User: The residue that stands out at this site is a methionine on a strand of the target's β-sheet, with side chains from both binder helices gathered around it. The target is the glycine cleavage system transcriptional repressor, from bacteria, and the binder is a 64-residue miniprotein.
Target sequence: MKHLALAVISKPQFKLMHELLKFVRSCGCNVIEMRWFNPGNEAIGFYLLGGNWNNIAKLEAGIPNIERKYEVTILPRRVELRDAQPDRLLYTIYIMALDRPGILEEVMGFLSGEDVEAVDINGYVFEGRYTKAPISSVSISIAVPSAVLISDFRERFIGFCDDLNLDATLEPDKS
Starting binder: MSEEEERRFQEARARILREYFATHEEMRANGASQEDINRKFEAVMRELMRLREAREEARRRARQ

Modelled complex:
């Protein structure tokens, strides 16, 4: 089985998601993973597709026509699925703070310095009626080397966040 | 502030954050309105601010 990742961006359009899924099916490809959301005035999608080399080649060849027909941008990339990481354990970081530039960069710098990989990040900024200031809410799934003593890592992480006025915690992944 | 008081603060903060992120994920999965999500967020922020104020007061007492 071959795999193709698609990144899709467009203005929101009635029926666009269904038309893209019909195109994928018409090429004989299967949807393995999909995410779709509407930030601002745009629609953004991610698709991980599977098929044989003929299915994938047919889909890739059809992309320019789809792009013109629906005025969408589609970036395809042939990919290999990632191997499991058995020497790492999954945890989740939760962060809440008054929003400002650099919060994520600082946190990612800390994680990189600890040889900790971020595998999924979700962030939202909300206008606080009560605070009259934007608030950042972030969750990060992280893969921590199993050799690391997690209680020590947690203390270093919380201390780092406290120094930057970030309210944070580290929890085991619920998997 | 004593190590015990600091630990209690950190545990309380962790509980609040964990419950919020779990609730937020559930609300989005169930199609809650953006207004409801924002209302819950503001309630959590108020609780965190009370907790920070209590921590700052305890730290001031310990510095004397």
């Amino acid at each position: 089985m071959k795999h193709l990742a698609l990144a899709v961006i467009s203005k929101p359009q009635f029926k666009l998601m269904h038309e893209l899924l019909k195109f994928v099916r018409s090429c004989g490809c299967n949807v393995i993973e999909m995410r779709w959301f509407n930030p601002g005035n745009e629609a953004i999608g991610f698709y991980l597709l599977g098929g044989n080399w003929n299915n994938i080649a047919k889909l890739e060849a059809g992309i320019p026509n789809i792009e013109r027909k629906y005025e969408v941008t589609i970036l395809p990339r042939r990919v290999e699925l990632r191997d499991a990481q058995p020497d790492r354990l999954l945890y989740t970081i939760y962060i809440m703070a008054l929003d400002r530039p650099g919060i994520l960069e600082e946190v990612m710098g800390f994680l990189s310095g600890e040889d900790v990989e971020a595998v999924d990040i979700n962030g939202y900024v909300f206008e606080g009626r009560y605070t009259k200031a934007p608030i950042s809410s972030v969750s990060i799934s992280i893969a921590v080397p199993s050799a690391v003593l997690i209680s020590d890592f947690r203390e270093r992480f919380i201390g780092f966040c406290d120094d930057l006025n970030l309210d944070a915690t580290l929890e085991p992944d619920k998997s | 502030m004593s190590e015990e008081e600091e630990r209690r603060f950190q545990e309380a903060r962790a509980r609040i954050l964990r419950e919020y992120f779990a609730t937020h994920e559930e609300m989005r999965a169930n199609g809650a309105s953006q207004e409801d999500i924002n209302r819950k967020f503001e309630a959590v922020m108020r609780e965190l601010m009370r907790l920070r104020e209590a921590r700052e007061e305890a730290r001031r007492r310990a510095r004397q």
What surrounds that methionine, and how far can the answers be trusted?

Reply: It is the target's M96. In the starting model, L17 and Y20 from the binder's helix 1 lie against it, as do F41, V44, M45 and L48 from helix 2. Around this greasy centre the contacts turn polar. The binder's R13, R52 and R55 face the target's acids D162 and D167, while E42 holds R129 in a target loop. Every structure and every binding effect discussed here is computed, not measured, so whether any of these designs really binds is unknown.

User: Start near that loop. M49, on helix 2, rests against the target's Y130. Quick q: does M to K at position 49 make the binder bind the target better?

Reply: No, predicted binding stays about the same, so the starting design remains the incumbent. K49 settles against nothing on the target. The contact with Y130 was probably worth little, since swapping a greasy side chain for a charged one costs nothing visible.

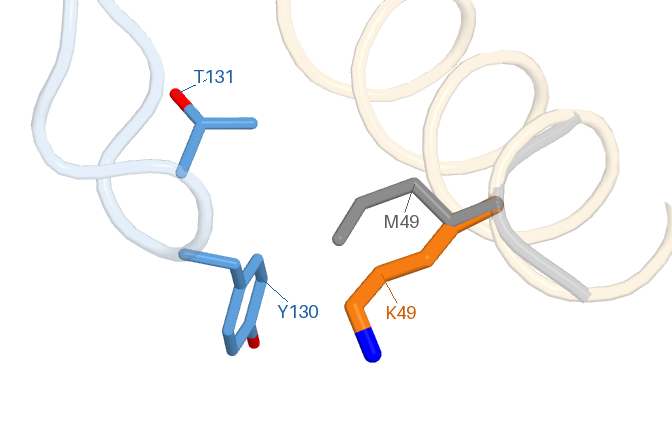
Close-up of M to K at position 49 near the target's Y130 and T131, with the old side chain in gray, the new one in orange and the target in blue. Only one of the repeated predictions is pictured each time, with dashes for its possible hydrogen bonds; the text follows the consensus of the predictions, so the two can differ.

User: E42, also on helix 2, forms a salt bridge with the target's R129 and hydrogen-bonds to that residue's backbone. Tell me if E to V at position 42 compromises binding.

Reply: No, binding is predicted to stay intact, though not to improve, and the incumbent is kept. V42 cannot make the salt bridge; it leans on Y130 instead, and L48 loses its touch on M96. The new greasy contact may offset some of what the charge pair gave.

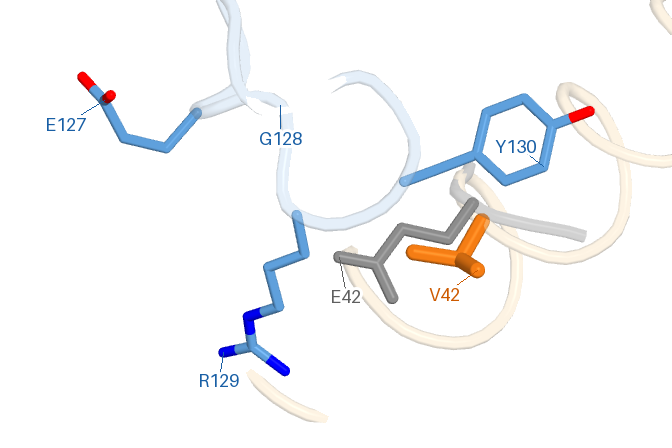
Close-up of E to V at position 42, beside the target's E127, G128, R129 and Y130.

User: One helical turn along, R46 lies against Y130. I wonder if you could help me understand the effect of R to W at position 46 on how well the binder recognises the target.

Reply: Recognition looks essentially the same in the prediction, and the incumbent stands. W46 finds no lasting partner on the target, and M49 lets go of Y130 as well. A large aromatic side chain is evidently no gain here if it doesn't settle against the tyrosine.

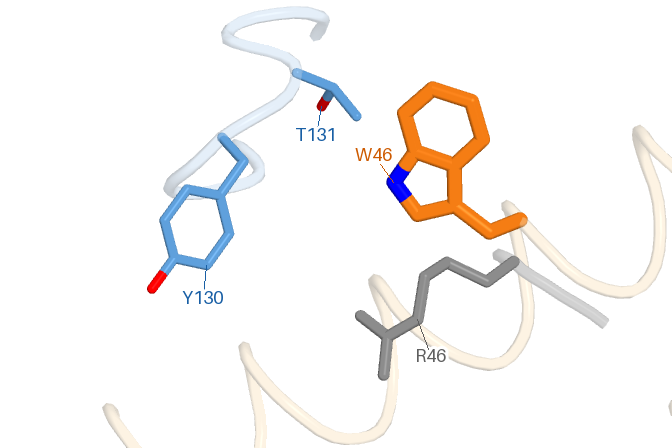
Close-up of R to W at position 46, near the target's Y130 and T131.

User: Back to M49 and its contact with Y130. Does M to H at position 49 do anything to binding at all?

Reply: Not really; it's predicted to be neutral, and the incumbent is unchanged. H49, like K49 before it, makes no lasting contact, and L48 comes away from M96. Two quite different polar replacements leave the prediction level, which suggests that this position is tolerant.

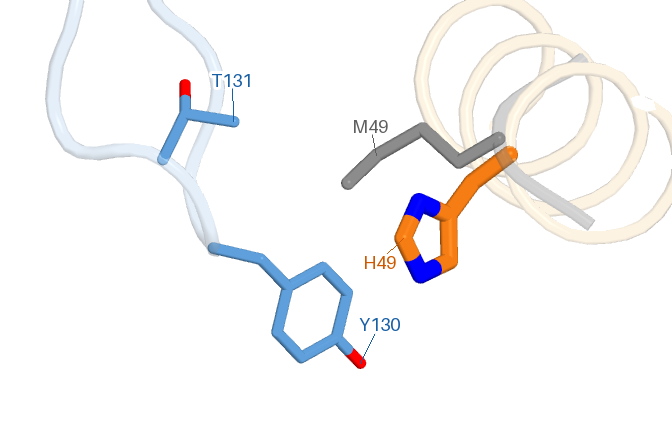
Close-up of M to H at position 49, near the target's Y130 and T131.

User: Now helix 1, where R28 lies along the target's Y124, a strand residue. Quick q: does R to L at position 28 make the binder bind the target better?

Reply: No, predicted binding stays about the same, and the mutant is not carried forward. L28 only grazes Y124, and M49 loses Y130. Leucine is shorter than arginine, which may be why it covers less of the tyrosine.

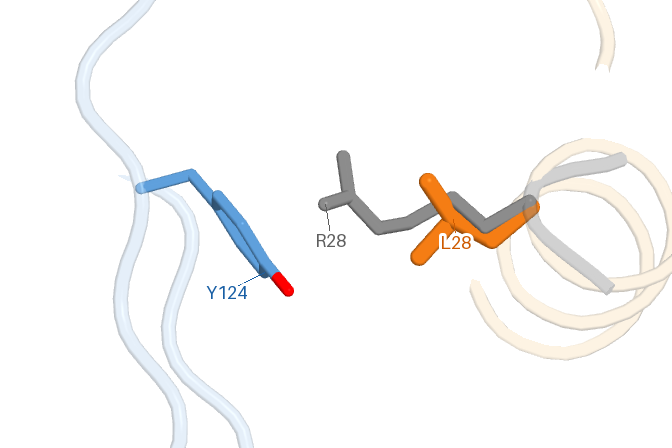
Close-up of R to L at position 28, beside the target's Y124.

User: E25, on helix 1, pairs with K174 near the end of the target chain. Tell me if E to D at position 25 compromises binding.

Reply: No, binding is expected to hold, and the incumbent stays. D25 keeps the negative charge but loses the salt bridge, perhaps because its side chain is shorter. Elsewhere E42 picks up G128, while R46 and M49 both drop Y130. The pairing with K174 seems to matter little to the prediction.

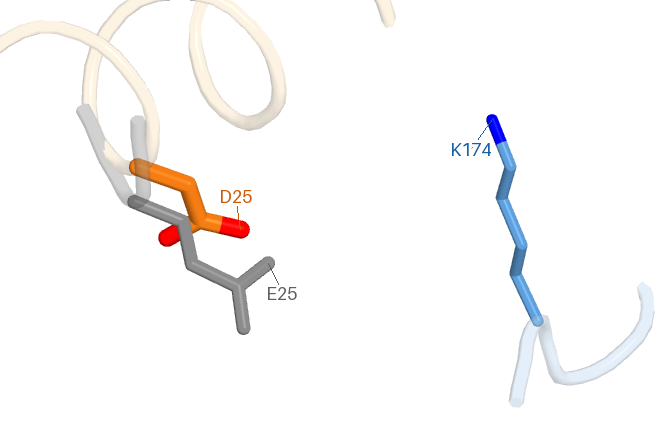
Close-up of E to D at position 25, near the target's K174.

User: Position 28 again, with R28 still against Y124 in the incumbent. I wonder if you could help me understand the effect of R to I there on how well the binder recognises the target.

Reply: Recognition looks essentially the same by prediction, so R28 is retained. I28 brushes Y124 lightly, much as L28 did. Neither greasy substitution improves on arginine, and neither does visible harm.

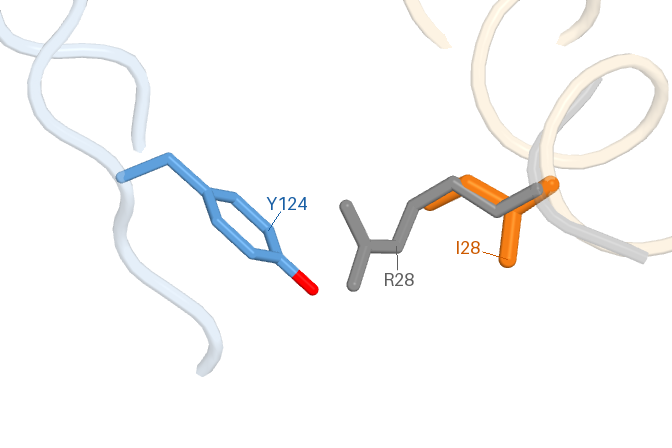
Close-up of R to I at position 28, beside the target's Y124.

User: R52, towards the end of helix 2, forms a salt bridge with D167 on a target strand. Does R to E at position 52 do anything to binding at all?

Reply: Yes, it's predicted to weaken it, and the incumbent is kept. The model can't place E52 with any confidence, so its contacts can't be read. The likely reason is charge: the substitution puts an acid where a base had been facing the target's acid.

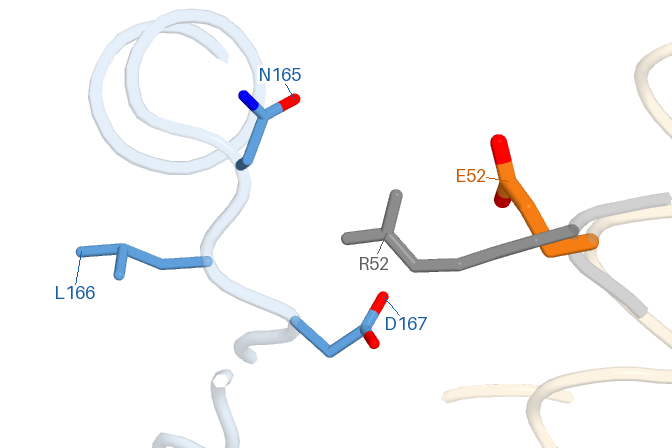
Close-up of R to E at position 52, near the target's N165, L166 and D167.

User: F41 sits on helix 2 in the greasy centre, touching M96, F126 and I135. Quick q: does F to A at position 41 make the binder bind the target better?

Reply: Yes, predicted binding goes up, and by a large margin. This mutant becomes the incumbent. A41 keeps only F126, and M49 loses Y130, but F21 now reaches M96, E35 forms a salt bridge with R129 and E42 touches G128. Perhaps the smaller side chain lets its neighbours sit better; the contacts at position 41 alone would not have suggested a gain.

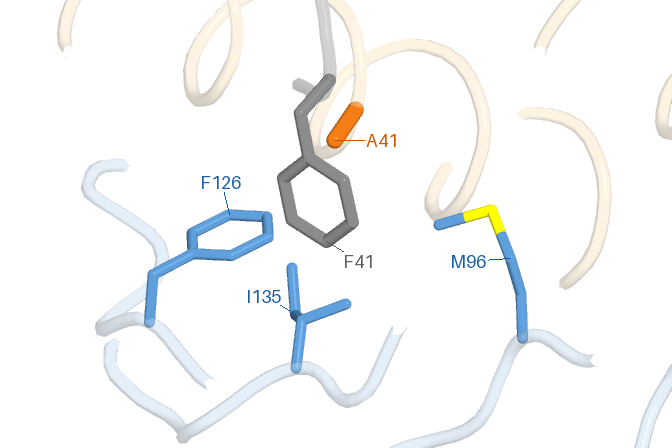
Close-up of F to A at position 41, near the target's M96, F126 and I135.

User: With A41 in place, look at V44, one turn further along helix 2 and resting on M96. Tell me if V to A at position 44 compromises binding.

Reply: It doesn't; the prediction is that it strengthens it, plainly though less dramatically than the last change. The A41/A44 design is the new incumbent. A44 still touches M96 and no other contact changes, so the contacts don't explain the gain. A better fit for a smaller side chain is only a guess.

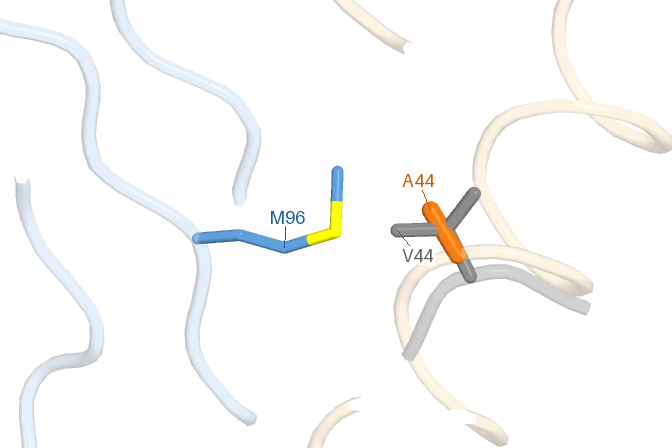
Close-up of V to A at position 44, against the target's M96.

User: In this incumbent, R52 both lies against D167 and pairs with its charge. I wonder if you could help me understand the effect of R to H at position 52 on how well the binder recognises the target.

Reply: Recognition looks essentially the same in the prediction, and R52 stays. H52 holds on to D167 through a hydrogen bond. Around it, R28 gains a hydrogen bond to Y124 and M49 meets L98, while R55 loses its salt bridge with D162. Unlike glutamate, histidine can still partner the acid, which may be why it is tolerated.

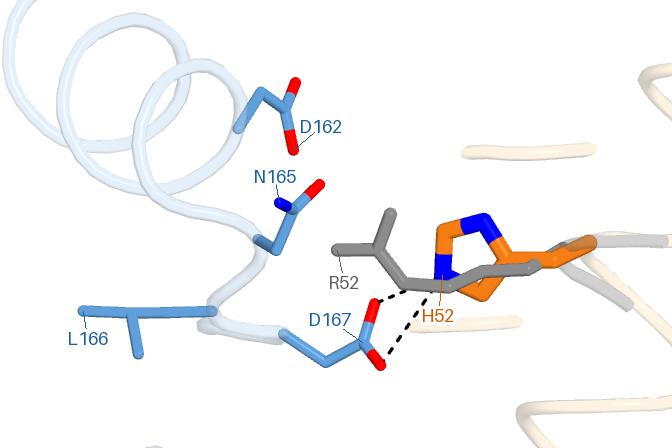
Close-up of R to H at position 52, near the target's D162, N165, L166 and D167.

User: I37 is near the start of helix 2 and has no lasting contact with the target. Does I to V at position 37 do anything to binding at all?

Reply: Yes, it's predicted to weaken it, so I37 is kept. V37 grazes Y124, which is more than I37 managed, and nothing else shifts. The contacts don't account for the loss.

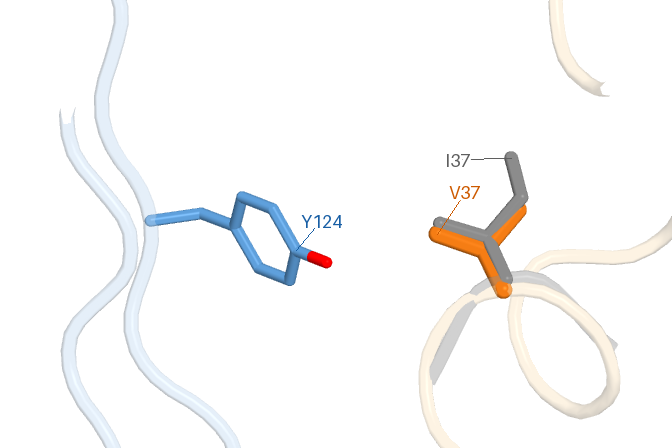
Close-up of I to V at position 37, near the target's Y124.

User: L17, on helix 1, nestles among M96, A168 and T169. Quick q: does L to F at position 17 make the binder bind the target better?

Reply: No, it's predicted to bind far worse, and the incumbent stands. F17 gives up M96 but touches Y94, D167, A168 and T169. Its neighbours move too: Y20 now meets Y94, R18 loses E171, and F21 trades V138 and S139 for T169 and E171. The larger ring may be too big for this spot and push its neighbours aside.

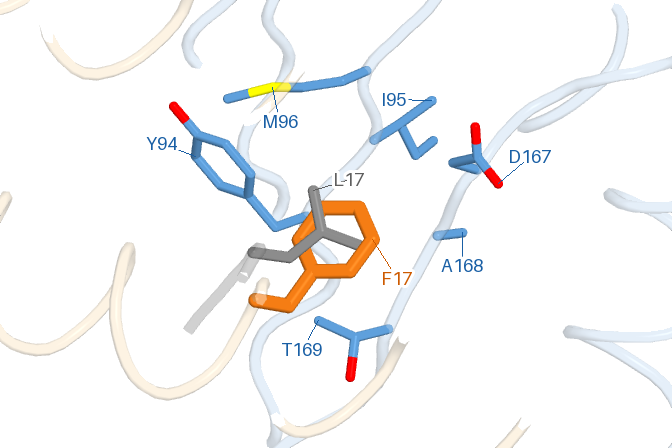
Close-up of L to F at position 17, among the target's Y94, I95, M96, D167, A168 and T169.

User: A41 now rests against F126 alone. Tell me if A to F at position 41, the original residue there, compromises binding.

Reply: Yes, binding is predicted to be badly compromised, and A41 remains. F41 touches M96, F126, I135 and S137, and R52 gains a hydrogen bond to the backbone of N165, while E42 loses I135. So the mutant adds contacts and still fares far worse. With alanine already in place at position 44, a small residue is again favored at 41, which fits the idea that phenylalanine is too bulky here.

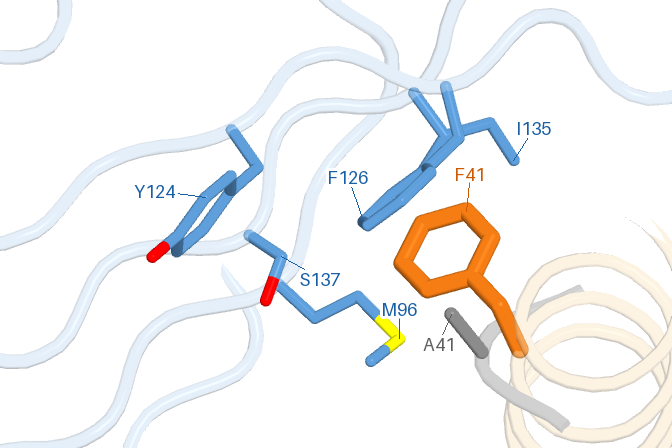
Close-up of A to F at position 41, near the target's M96, Y124, F126, I135 and S137.

User: F21, on helix 1, spreads over Y94, I95, V138 and S139 on the target's strands. I wonder if you could help me understand the effect of F to I at position 21 on how well the binder recognises the target.

Reply: Recognition is predicted to suffer, and F21 is kept. I21 holds only Y94, losing I95, V138 and S139. The smaller, non-aromatic side chain probably covers too little of this surface.

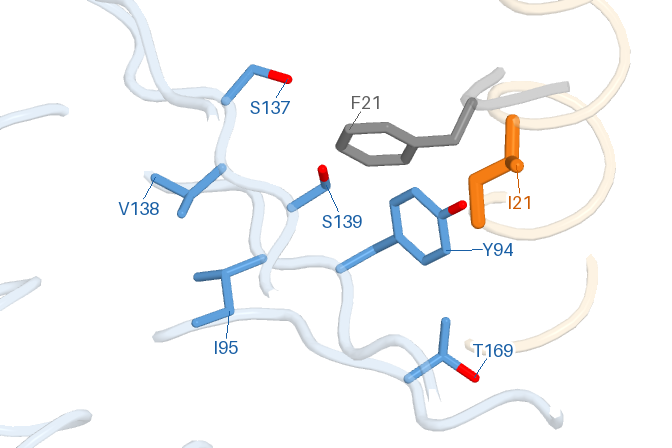
Close-up of F to I at position 21, near the target's Y94, I95, S137, V138, S139 and T169.

User: M45, on helix 2, touches M96, A97, L98 and I135. Does M to H at position 45 do anything to binding at all?

Reply: Not really; it's predicted to be neutral, and the incumbent is unchanged. H45 keeps L98 and I135 but loses M96 and A97. R52 gains a hydrogen bond to the backbone of N165, while R18 loses E171 and E42 loses its hydrogen bond to the backbone of T131. Those gains and losses may roughly cancel.

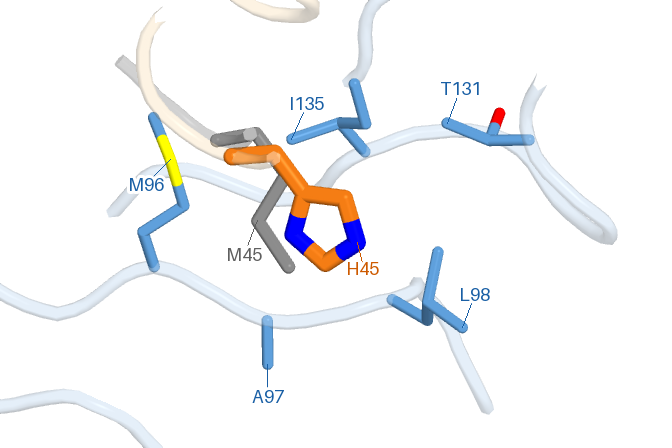
Close-up of M to H at position 45, near the target's M96, A97, L98, T131 and I135.

User: Q34, at the start of helix 2, has no lasting partner on the target. Quick q: does Q to L at position 34 make the binder bind the target better?

Reply: No, predicted binding stays about the same, and Q34 remains. L34 finds no partner either, and the one change is a hydrogen bond from R52 to the backbone of N165. A side chain that meets nothing before or after has little obvious way to matter.

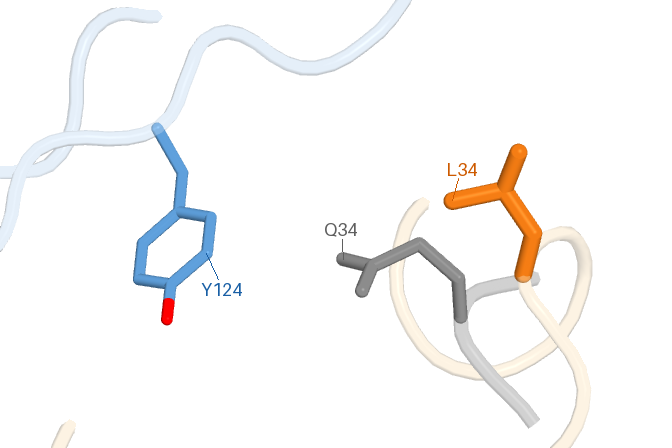
Close-up of Q to L at position 34, near the target's Y124.

User: Back to position 37, where I37 still has no lasting contact. Tell me if I to K there compromises binding.

Reply: It doesn't; it's predicted to strengthen it, by a plain margin, and this mutant replaces the incumbent. K37 lies against F126. Next to it, N38 now touches E127 and hydrogen-bonds to its backbone, and R52 hydrogen-bonds to N165. Lysine's long side chain may reach the target where isoleucine's did not.

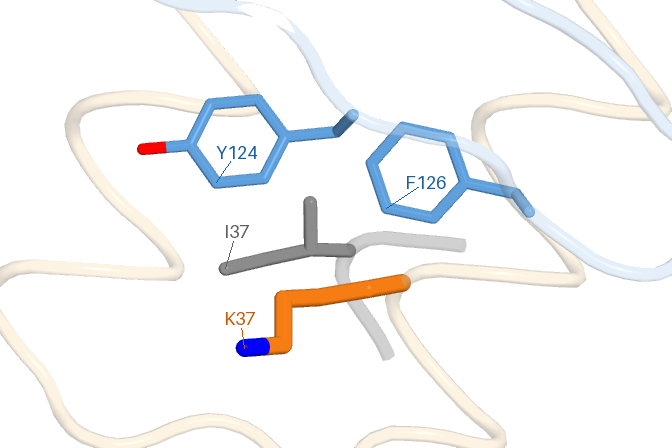
Close-up of I to K at position 37, near the target's Y124 and F126.

User: Which design finishes as the best predicted, and how does it differ from the start?

Reply: The last incumbent does, with K37, A41 and A44 all on helix 2. It is predicted to bind far better than the starting design, and its modelled interface is confident.
Final binder: MSEEEERRFQEARARILREYFATHEEMRANGASQEDKNRKAEAAMRELMRLREAREEARRRARQ

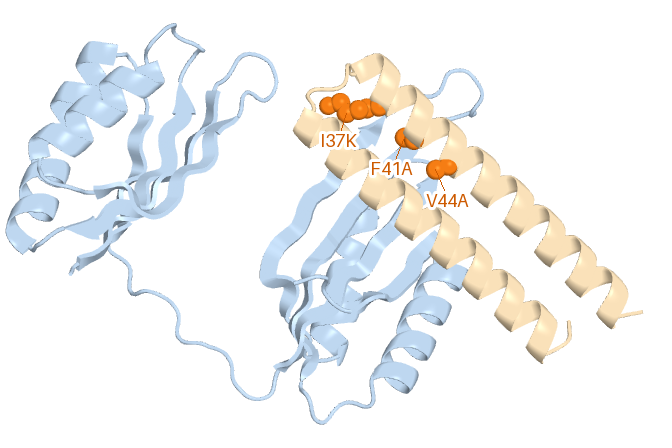
The whole final complex, with the target in pale blue, the binder in pale orange and the side chains that differ from the start shown as orange spheres.

User: So what does this target want from a binder?

Reply: The predictions favor a close-fitting greasy centre around M96, with basic side chains facing the acids beside it. On helix 1, keep leucine at 17, where phenylalanine is predicted to do far worse, and phenylalanine at 21, where isoleucine loses ground. On helix 2, keep position 41 small: alanine is strongly favored over phenylalanine in both directions of the swap. Alanine also beats valine at 44, though that rests on a single comparison.

At 52, use a residue that can partner D167. Arginine and histidine come out level, while glutamate is worse. R13 and R55 also pair with the target's acids in the final model, but neither was varied, so their value is untested. At 37, lysine is favored over isoleucine, and valine falls below it.

Other positions look forgiving. The substitutions tried at 25, 28, 34, 42, 45, 46 and 49 leave the prediction about level, even where contacts vanish. For E42 that was seen only in the starting design; in the final one it makes many more contacts with the loop from G128 to T131, so it is safer to keep.

What to avoid is extra bulk at 17 or 41 and an acid at 52. Nor should contacts simply be counted: F41 touches more of the target than A41 and is still predicted to be far worse.